Student: The target is cytochrome c from Sulfurimonas.

Target sequence: MKKIILISVLLTISSSAYAKKIHYFSGQKEYLQQCRVCHGGSSVFVVNYTMKQWEDFMVNNGKDIGLRHINSNQYKAIQAEKKLKPYFETERYQKRLPYMNVFLKRFAKDSTNSPLKK

Starting minibinder: MELKPEDYNVFMKQMAMAESEEEYKELMEYFQEFLSGDPALKPKKEEIKKYMDERYEYLKNKSKEEKRKYVRENPKEFDIEQFLQ

Computed backbone of the complex, before any changes:
């Protein structure tokens, strides 16, 4: 019992610190691959919202905002014309969203870590 | 993937504000991969790396606010277009 508890604590601490760094770069790459095509770069789009707003947009692991994309006329038109994958219907979207949220909050309008803060 | 100049400028600013050598090196690795995919910038990869290394060395011991002020006040130093003349 004591060995199992100690292992859990160590894994939690390591995972949290390591995941934060990975989520940032990993999230940025995912944004560039999946979101930039419609929304533009982080300095054009991501900076328009606060950390709280990004958190709120992505509640429930982004299911609501995902459905809004799937049902939008702009998304449907781009998907049909360019044969883009239905990203928001994929397991990848759900898996990668926590990583993107770390990136989005880091580049948010009110982030003290943002290289884009004026 | 294809990046626009604005995307490269974001990476340059991120590298200037890197809070550790590890963060800088990881950012530079990604940056170099994107440069390799850009025909106009690929020949400039080593020049750009040397340029950014010098900026990082100057900035690495400054506070976060001092780094941000430097980046804000020197936008042309973090503009990828300087290498496309």
């Amino acid at each position: 019992m004591k060995k199992i508890i100690l292992i859990s604590v160590l894994l939690t601490i390591s995972s949290s610190a390591y995941a934060k760094k990975i989520h940032y770069f990993s999230g940025q790459k995912e944004y560039l691959q999946q979101c930039r095509v419609c929304h533009g770069g982080s300095s054009v789009f991501v900076v328009n919202y606060t950390m709280k707003q990004w958190e709120d947009f992505m509640v429930n692991n982004g299911k609501d905002i995902g459905l809004r994309h799937i049902n939008s006329n702009q998304y449907k038109a781009i998907q049909a014309e360019k044969k883009l994958k239905p990203y928001f219907e994929t397991e990848r979207y759900q898996k990668r969203l926590p990583y993107m949220n770390v990136f989005l909050k880091r580049f948010a309008k009110d982030s003290t870590n943002s290289p884009l803060k004026k | 993937m294809e990046l626009k100049p604005e995307d490269y400028n974001v990476f340059m600013k991120q590298m200037a504000m890197a809070e550790s050598e590890e963060e800088y090196k990881e950012l530079m690795e990604y940056f170099q991969e994107f440069l390799s995919g850009d025909p106009a910038l690929k020949p400039k990869k080593e020049e750009i790396k040397k340029y950014m290394d010098e900026r990082y060395e100057y900035l690495k011991n400054k506070s976060k606010e001092e780094k941000r002020k430097y980046v804000r006040e020197n936008p042309k130093e973090f503009d990828i277009e300087q290498f496309l003349q």

All structures and outcomes here are computed predictions, with nothing measured in a lab.

What happens with aspartate in place of the binder's Leu27?

Tutor: Predicted affinity rises, making this variant the current lead. Leucine, in helix 2, rests against the target's Phe25. Aspartate keeps that contact and also packs against and hydrogen bonds to target His23, which suggests this spot suits a polar group. The binder also shifts and other contacts change, so the new bond may be only part of the reason.

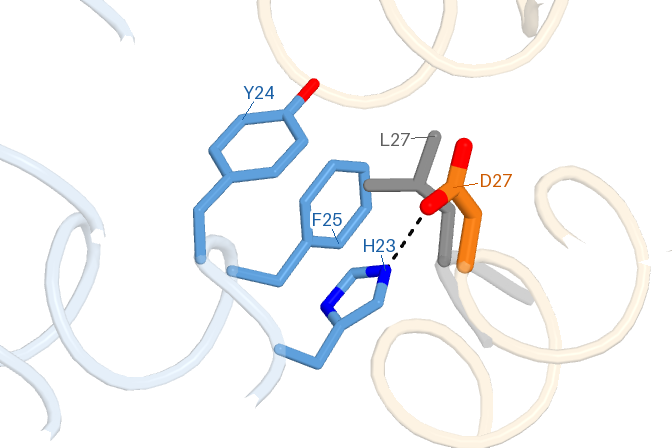
Aspartate (orange) in place of binder Leu27 (gray, overlaid on the new pose), with target His23, Tyr24 and Phe25 in blue. Each close-up shows one of several predicted models, with close polar atoms joined by dashes; the text goes by what most predictions agree on, which may be fewer bonds.

Student: And glutamate in place of Phe34?

Tutor: It scores far below the current lead. The ring, also in helix 2, lies against target Phe25 and Lys29, and with glutamate the binder has no reliable placement. A charge is probably a poor substitute for that nonpolar packing.

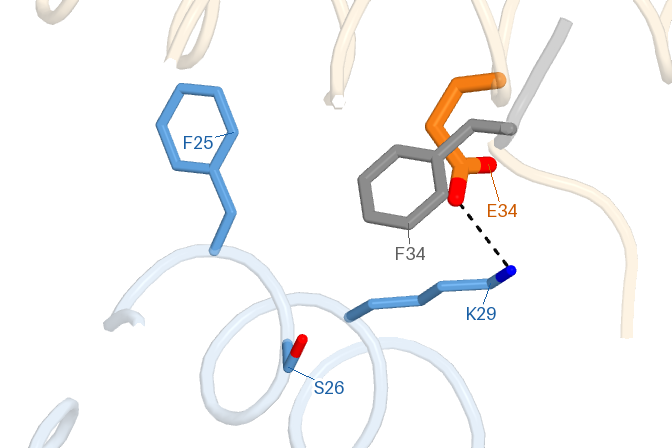
Glutamate in place of Phe34, with target Phe25, Ser26 and Lys29.

Student: What about leucine in place of Phe11?

Tutor: Predicted affinity falls sharply. From helix 1, phenylalanine touches target Phe25, Gln28 and Leu32, whereas leucine leaves the docking uncertain. Both are hydrophobic, so the ring's size and flat shape seem to matter.

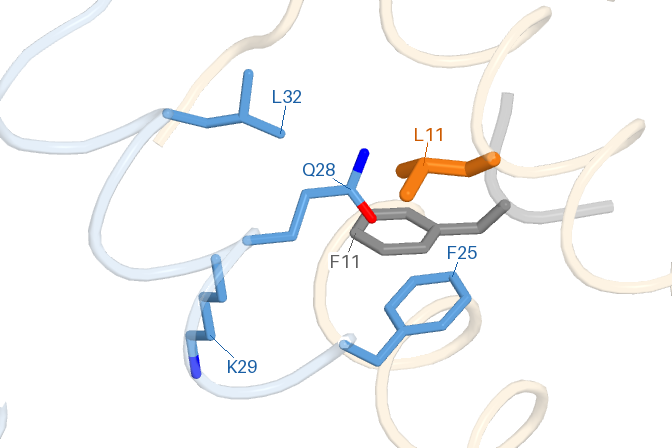
Leucine in place of Phe11, with target Phe25, Gln28 and Leu32.

Student: Suppose glutamate, isoleucine, glutamine and asparagine go in place of Val10, Phe11, Glu19 and Glu65, respectively.

Tutor: That variant scores far below the current lead, with no dependable pose. Val10 and Glu19 only graze the target, and Glu65 makes no lasting contact. Losing the Phe11 ring is the likeliest cause, though these edits aren't separated.

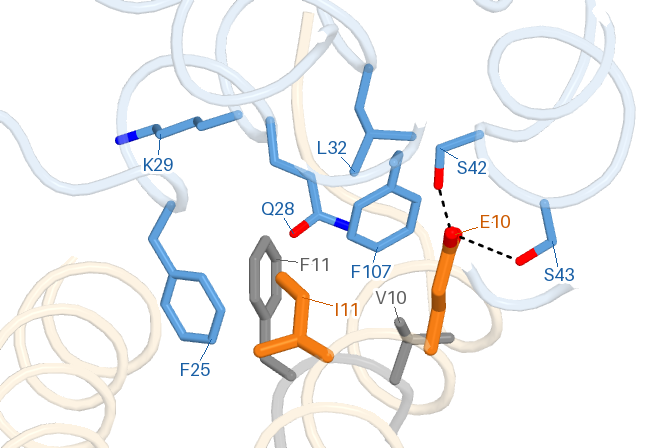
Isoleucine in place of Phe11 and glutamate in place of Val10, with target Phe25, Gln28 and Leu32.

Student: How does glutamate in place of Asp7 fare?

Tutor: Predicted affinity falls steeply. Aspartate, in helix 1, sits against target Leu32 and forms a salt bridge with target Arg36. Glutamate keeps the charge, yet no convincing complex emerges, perhaps because its extra carbon misplaces the carboxylate.

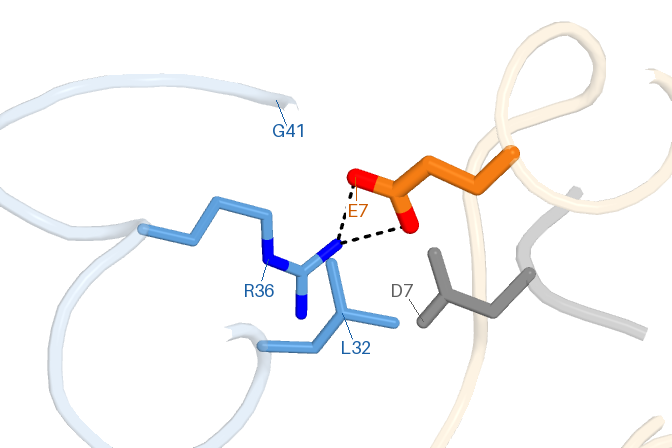
Glutamate in place of Asp7, with target Leu32 and Arg36.

Student: And serine in place of Asp7?

Tutor: This scores below the current lead. Serine loses the salt bridge and only brushes target Leu32. The binder's Glu6 pairs with target Arg36 instead, which may cushion the loss.

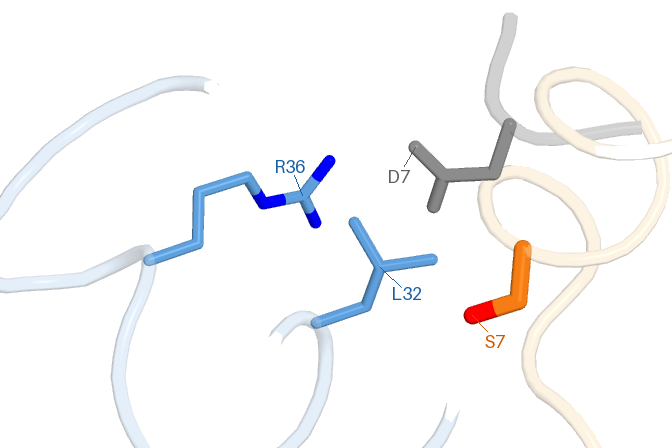
Serine in place of Asp7, with target Leu32 and Arg36.

Student: What about glutamine in place of both Leu3 and Glu23, tyrosine in place of Phe11, and asparagine in place of Gln14?

Tutor: Predicted affinity falls a long way, and the pose becomes uncertain. Besides Phe11's packing, the edits put at risk Leu3's contact with target Leu32, Gln14's hydrogen bonds to target Tyr24 and Gln28, and Glu23's salt bridge with target Arg106. No single edit can be blamed.

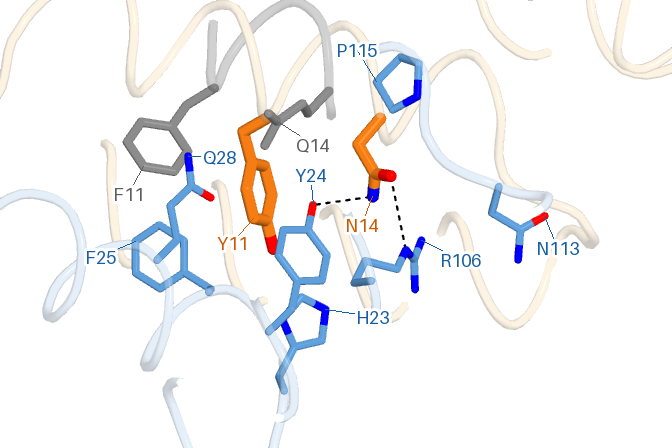
Asparagine in place of Gln14 and tyrosine in place of Phe11, with target Tyr24, Phe25 and Gln28.

Student: What does glutamate in place of Val10 do alone?

Tutor: It scores above the current lead and is carried forward. Valine scarcely reaches target Gln28, while the longer glutamate hydrogen bonds to target Ser42 and Ser43 and meets target Leu116. This patch may simply prefer a polar side chain to valine.

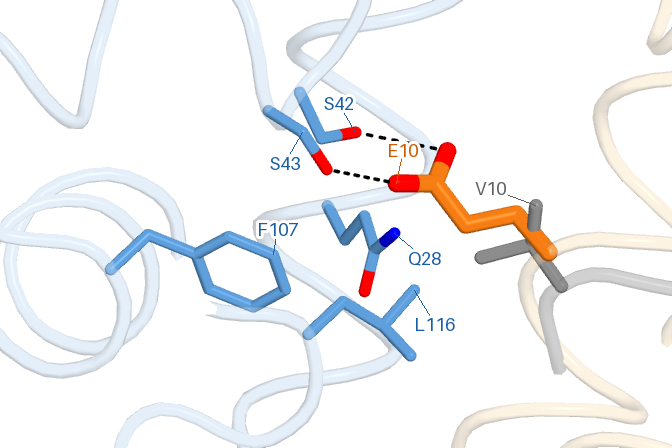
Glutamate in place of Val10, with target Ser42, Ser43 and Leu116.

Student: Now take serine, tryptophan, methionine and valine in place of Asp7, Phe11, Gln14 and Asp27, respectively.

Tutor: Together they score far below the current lead, without a trustworthy pose. The edits remove the groups that bond to target Arg36, Tyr24, Gln28 and His23, and enlarge the ring beside target Phe25. Serine already hurts alone, but each edit's share is unknown.

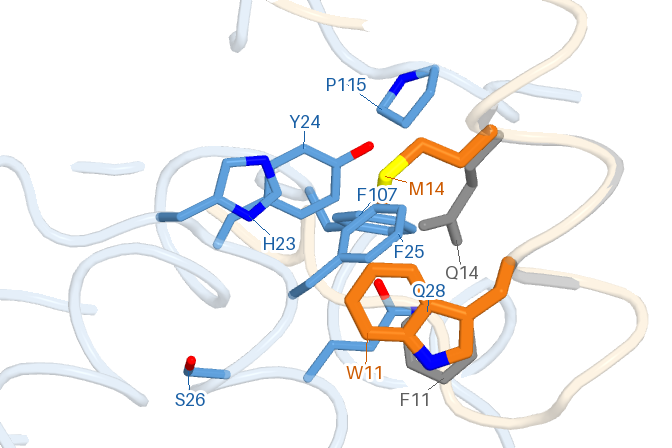
Methionine in place of Gln14 and tryptophan in place of Phe11, overlaid on the earlier pose, with target Tyr24, Phe25 and Gln28.

Student: How about glutamate in place of Tyr30?

Tutor: Predicted affinity rises, and this becomes the current lead. Tyrosine, in helix 2, lies against target His23, Phe25 and Ser26. Glutamate still packs against the first two, hydrogen bonds to the serine and forms a salt bridge with target Lys20. An acid plausibly suits this polar, positively charged edge.

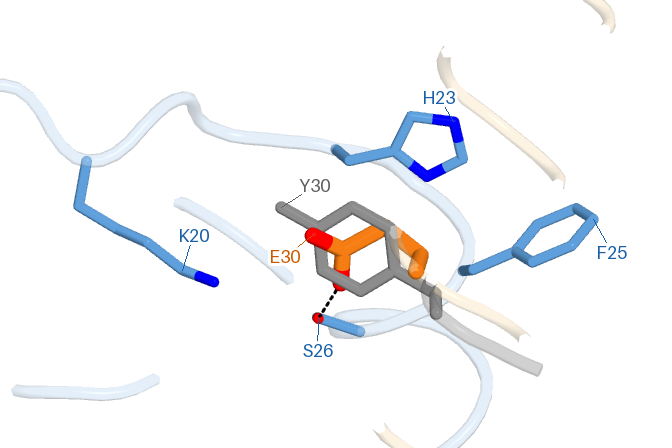
Glutamate in place of Tyr30, with target Lys20, His23, Phe25 and Ser26.

Student: And glycine in place of Asp7?

Tutor: The variant scores far below the current lead. The contacts from this position to target Leu32 and Arg36 vanish, and the binder shifts, leaving glycine just grazing target Pro115. Glycine's flexibility may also loosen helix 1.

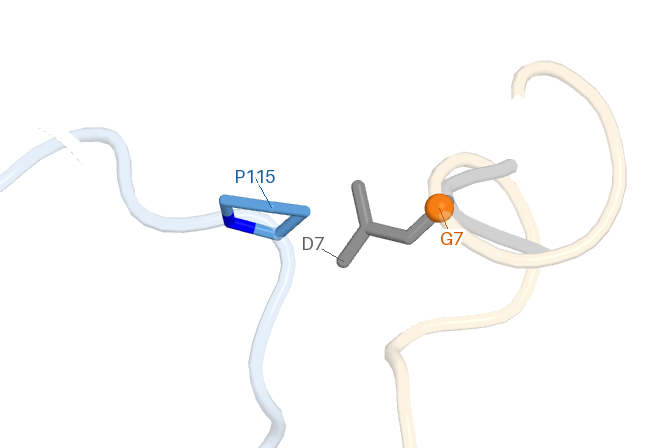
Glycine in place of Asp7, with the old binder overlaid on the new pose and target Pro115 shown.

Student: What follows from asparagine in place of Met1?

Tutor: Predicted affinity is about level, so methionine stays. At the binder's tip, either residue hydrogen bonds with target Gln33, and asparagine's added packing there makes no evident difference.

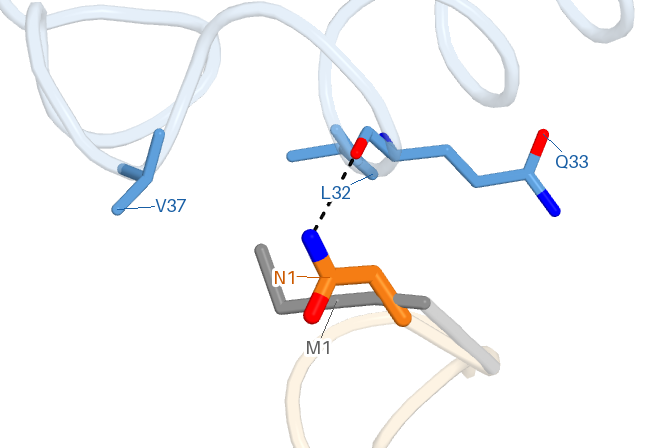
Asparagine in place of Met1, with target Leu32, Gln33 and Val37.

Student: What about glycine, isoleucine, glutamate and histidine in place of Ala16, Phe34, Gly37 and Asn74, respectively?

Tutor: This set scores above the current lead, and all four edits are kept. Ile34 preserves the packing against target Phe25 and Lys29. Glu37, in helix 2, adds a salt bridge to that lysine where glycine had no stable contact. Positions 16 and 74 have none before or after. The bridge is a plausible contributor, but no variant isolates it.

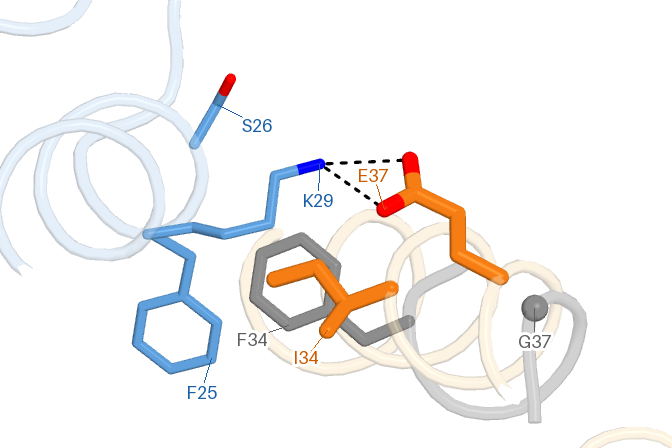
Isoleucine in place of Phe34 and glutamate in place of Gly37, with target Phe25 and Lys29.

Student: And phenylalanine in place of Met15?

Tutor: Predicted affinity falls heavily. Both side chains reach target Phe25 from helix 1, but with phenylalanine the neighbouring binder Gln14 loses its hydrogen bonds to target Tyr24 and Gln28. The rigid ring may disturb a fit that flexible methionine allows.

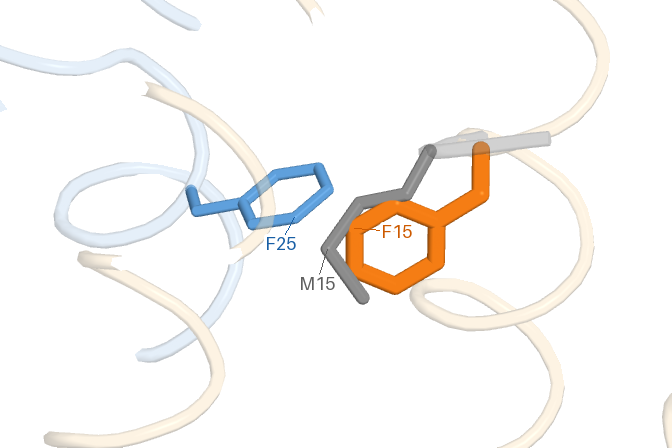
Phenylalanine in place of Met15, with target Phe25.

Student: How does lysine in place of Phe31 do?

Tutor: It scores far below the current lead. This helix 2 ring meets target Phe25, and with lysine the binder cannot be placed reliably. A charge probably disrupts the hydrophobic cluster there.

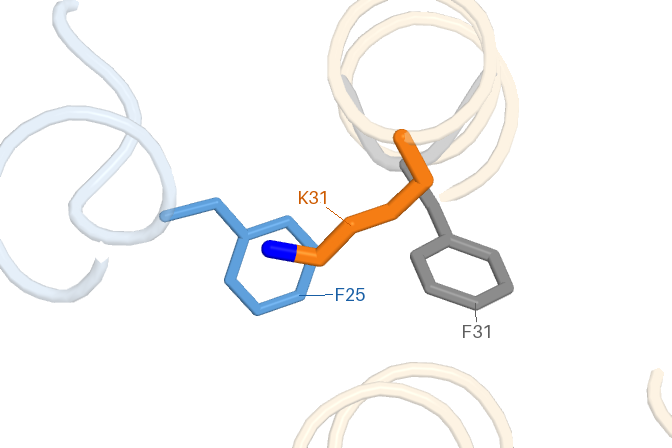
Lysine in place of Phe31, with target Phe25.

Student: And asparagine in place of Glu10?

Tutor: Predicted affinity is essentially unchanged, and glutamate stays. In the current lead it hydrogen bonds to target Gln28 and Ser42, while asparagine holds no consistent contact. The contacts don't explain the tie, and those bonds appear dispensable.

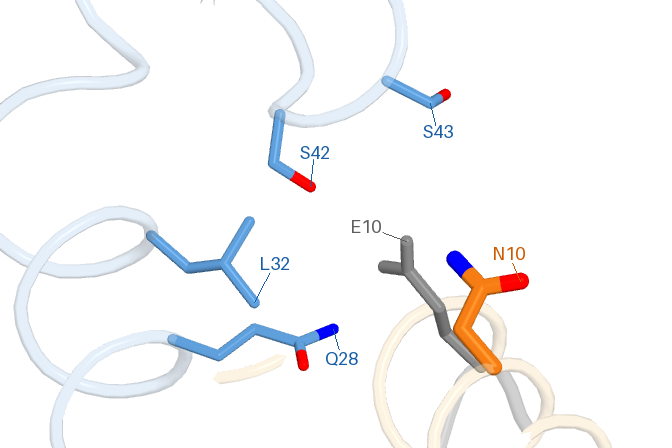
Asparagine in place of Glu10, with target Gln28, Ser42 and Ser43.

Student: Which design is best overall?

Tutor: The one carrying Glu10, Gly16, Asp27, Glu30, Ile34, Glu37 and His74. It scores far above the starting design, and its interface is predicted with confidence.

Its sequence: MELKPEDYNEFMKQMGMAESEEEYKEDMEEFQEILSEDPALKPKKEEIKKYMDERYEYLKNKSKEEKRKYVREHPKEFDIEQFLQ

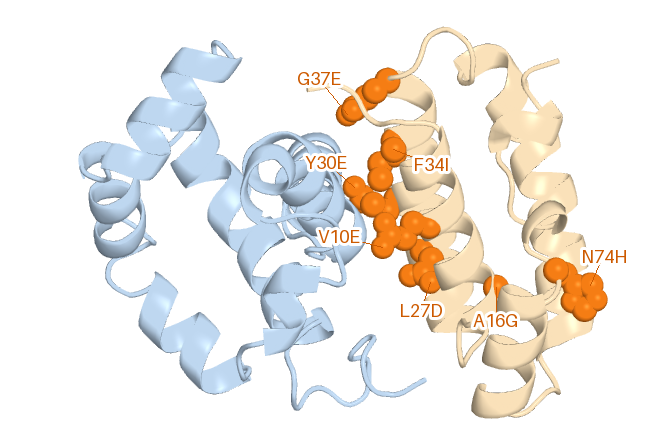
The final complex, with the target pale blue, the binder pale orange and side chains that differ from the start as orange spheres.

Student: So what does this target want from a binder?

Tutor: The predictions favor a hydrophobic cradle around target Phe25, built from binder Phe11, Phe31, a flexible Met15, and isoleucine or phenylalanine at position 34. Around it they favor acids: Asp7 facing target Arg36, Asp27 and Glu30 beside target His23, and possibly Glu37 facing target Lys29. Binder position 10 does equally well with glutamate or asparagine. Gln14's hydrogen bonds look worth keeping, though that residue is never edited alone.

They disfavor charges at binder positions 31 and 34, leucine at 11, phenylalanine at 15, and lengthening or removing the acid at 7. At these positions, shape and reach appear to count alongside charge and hydrophobicity.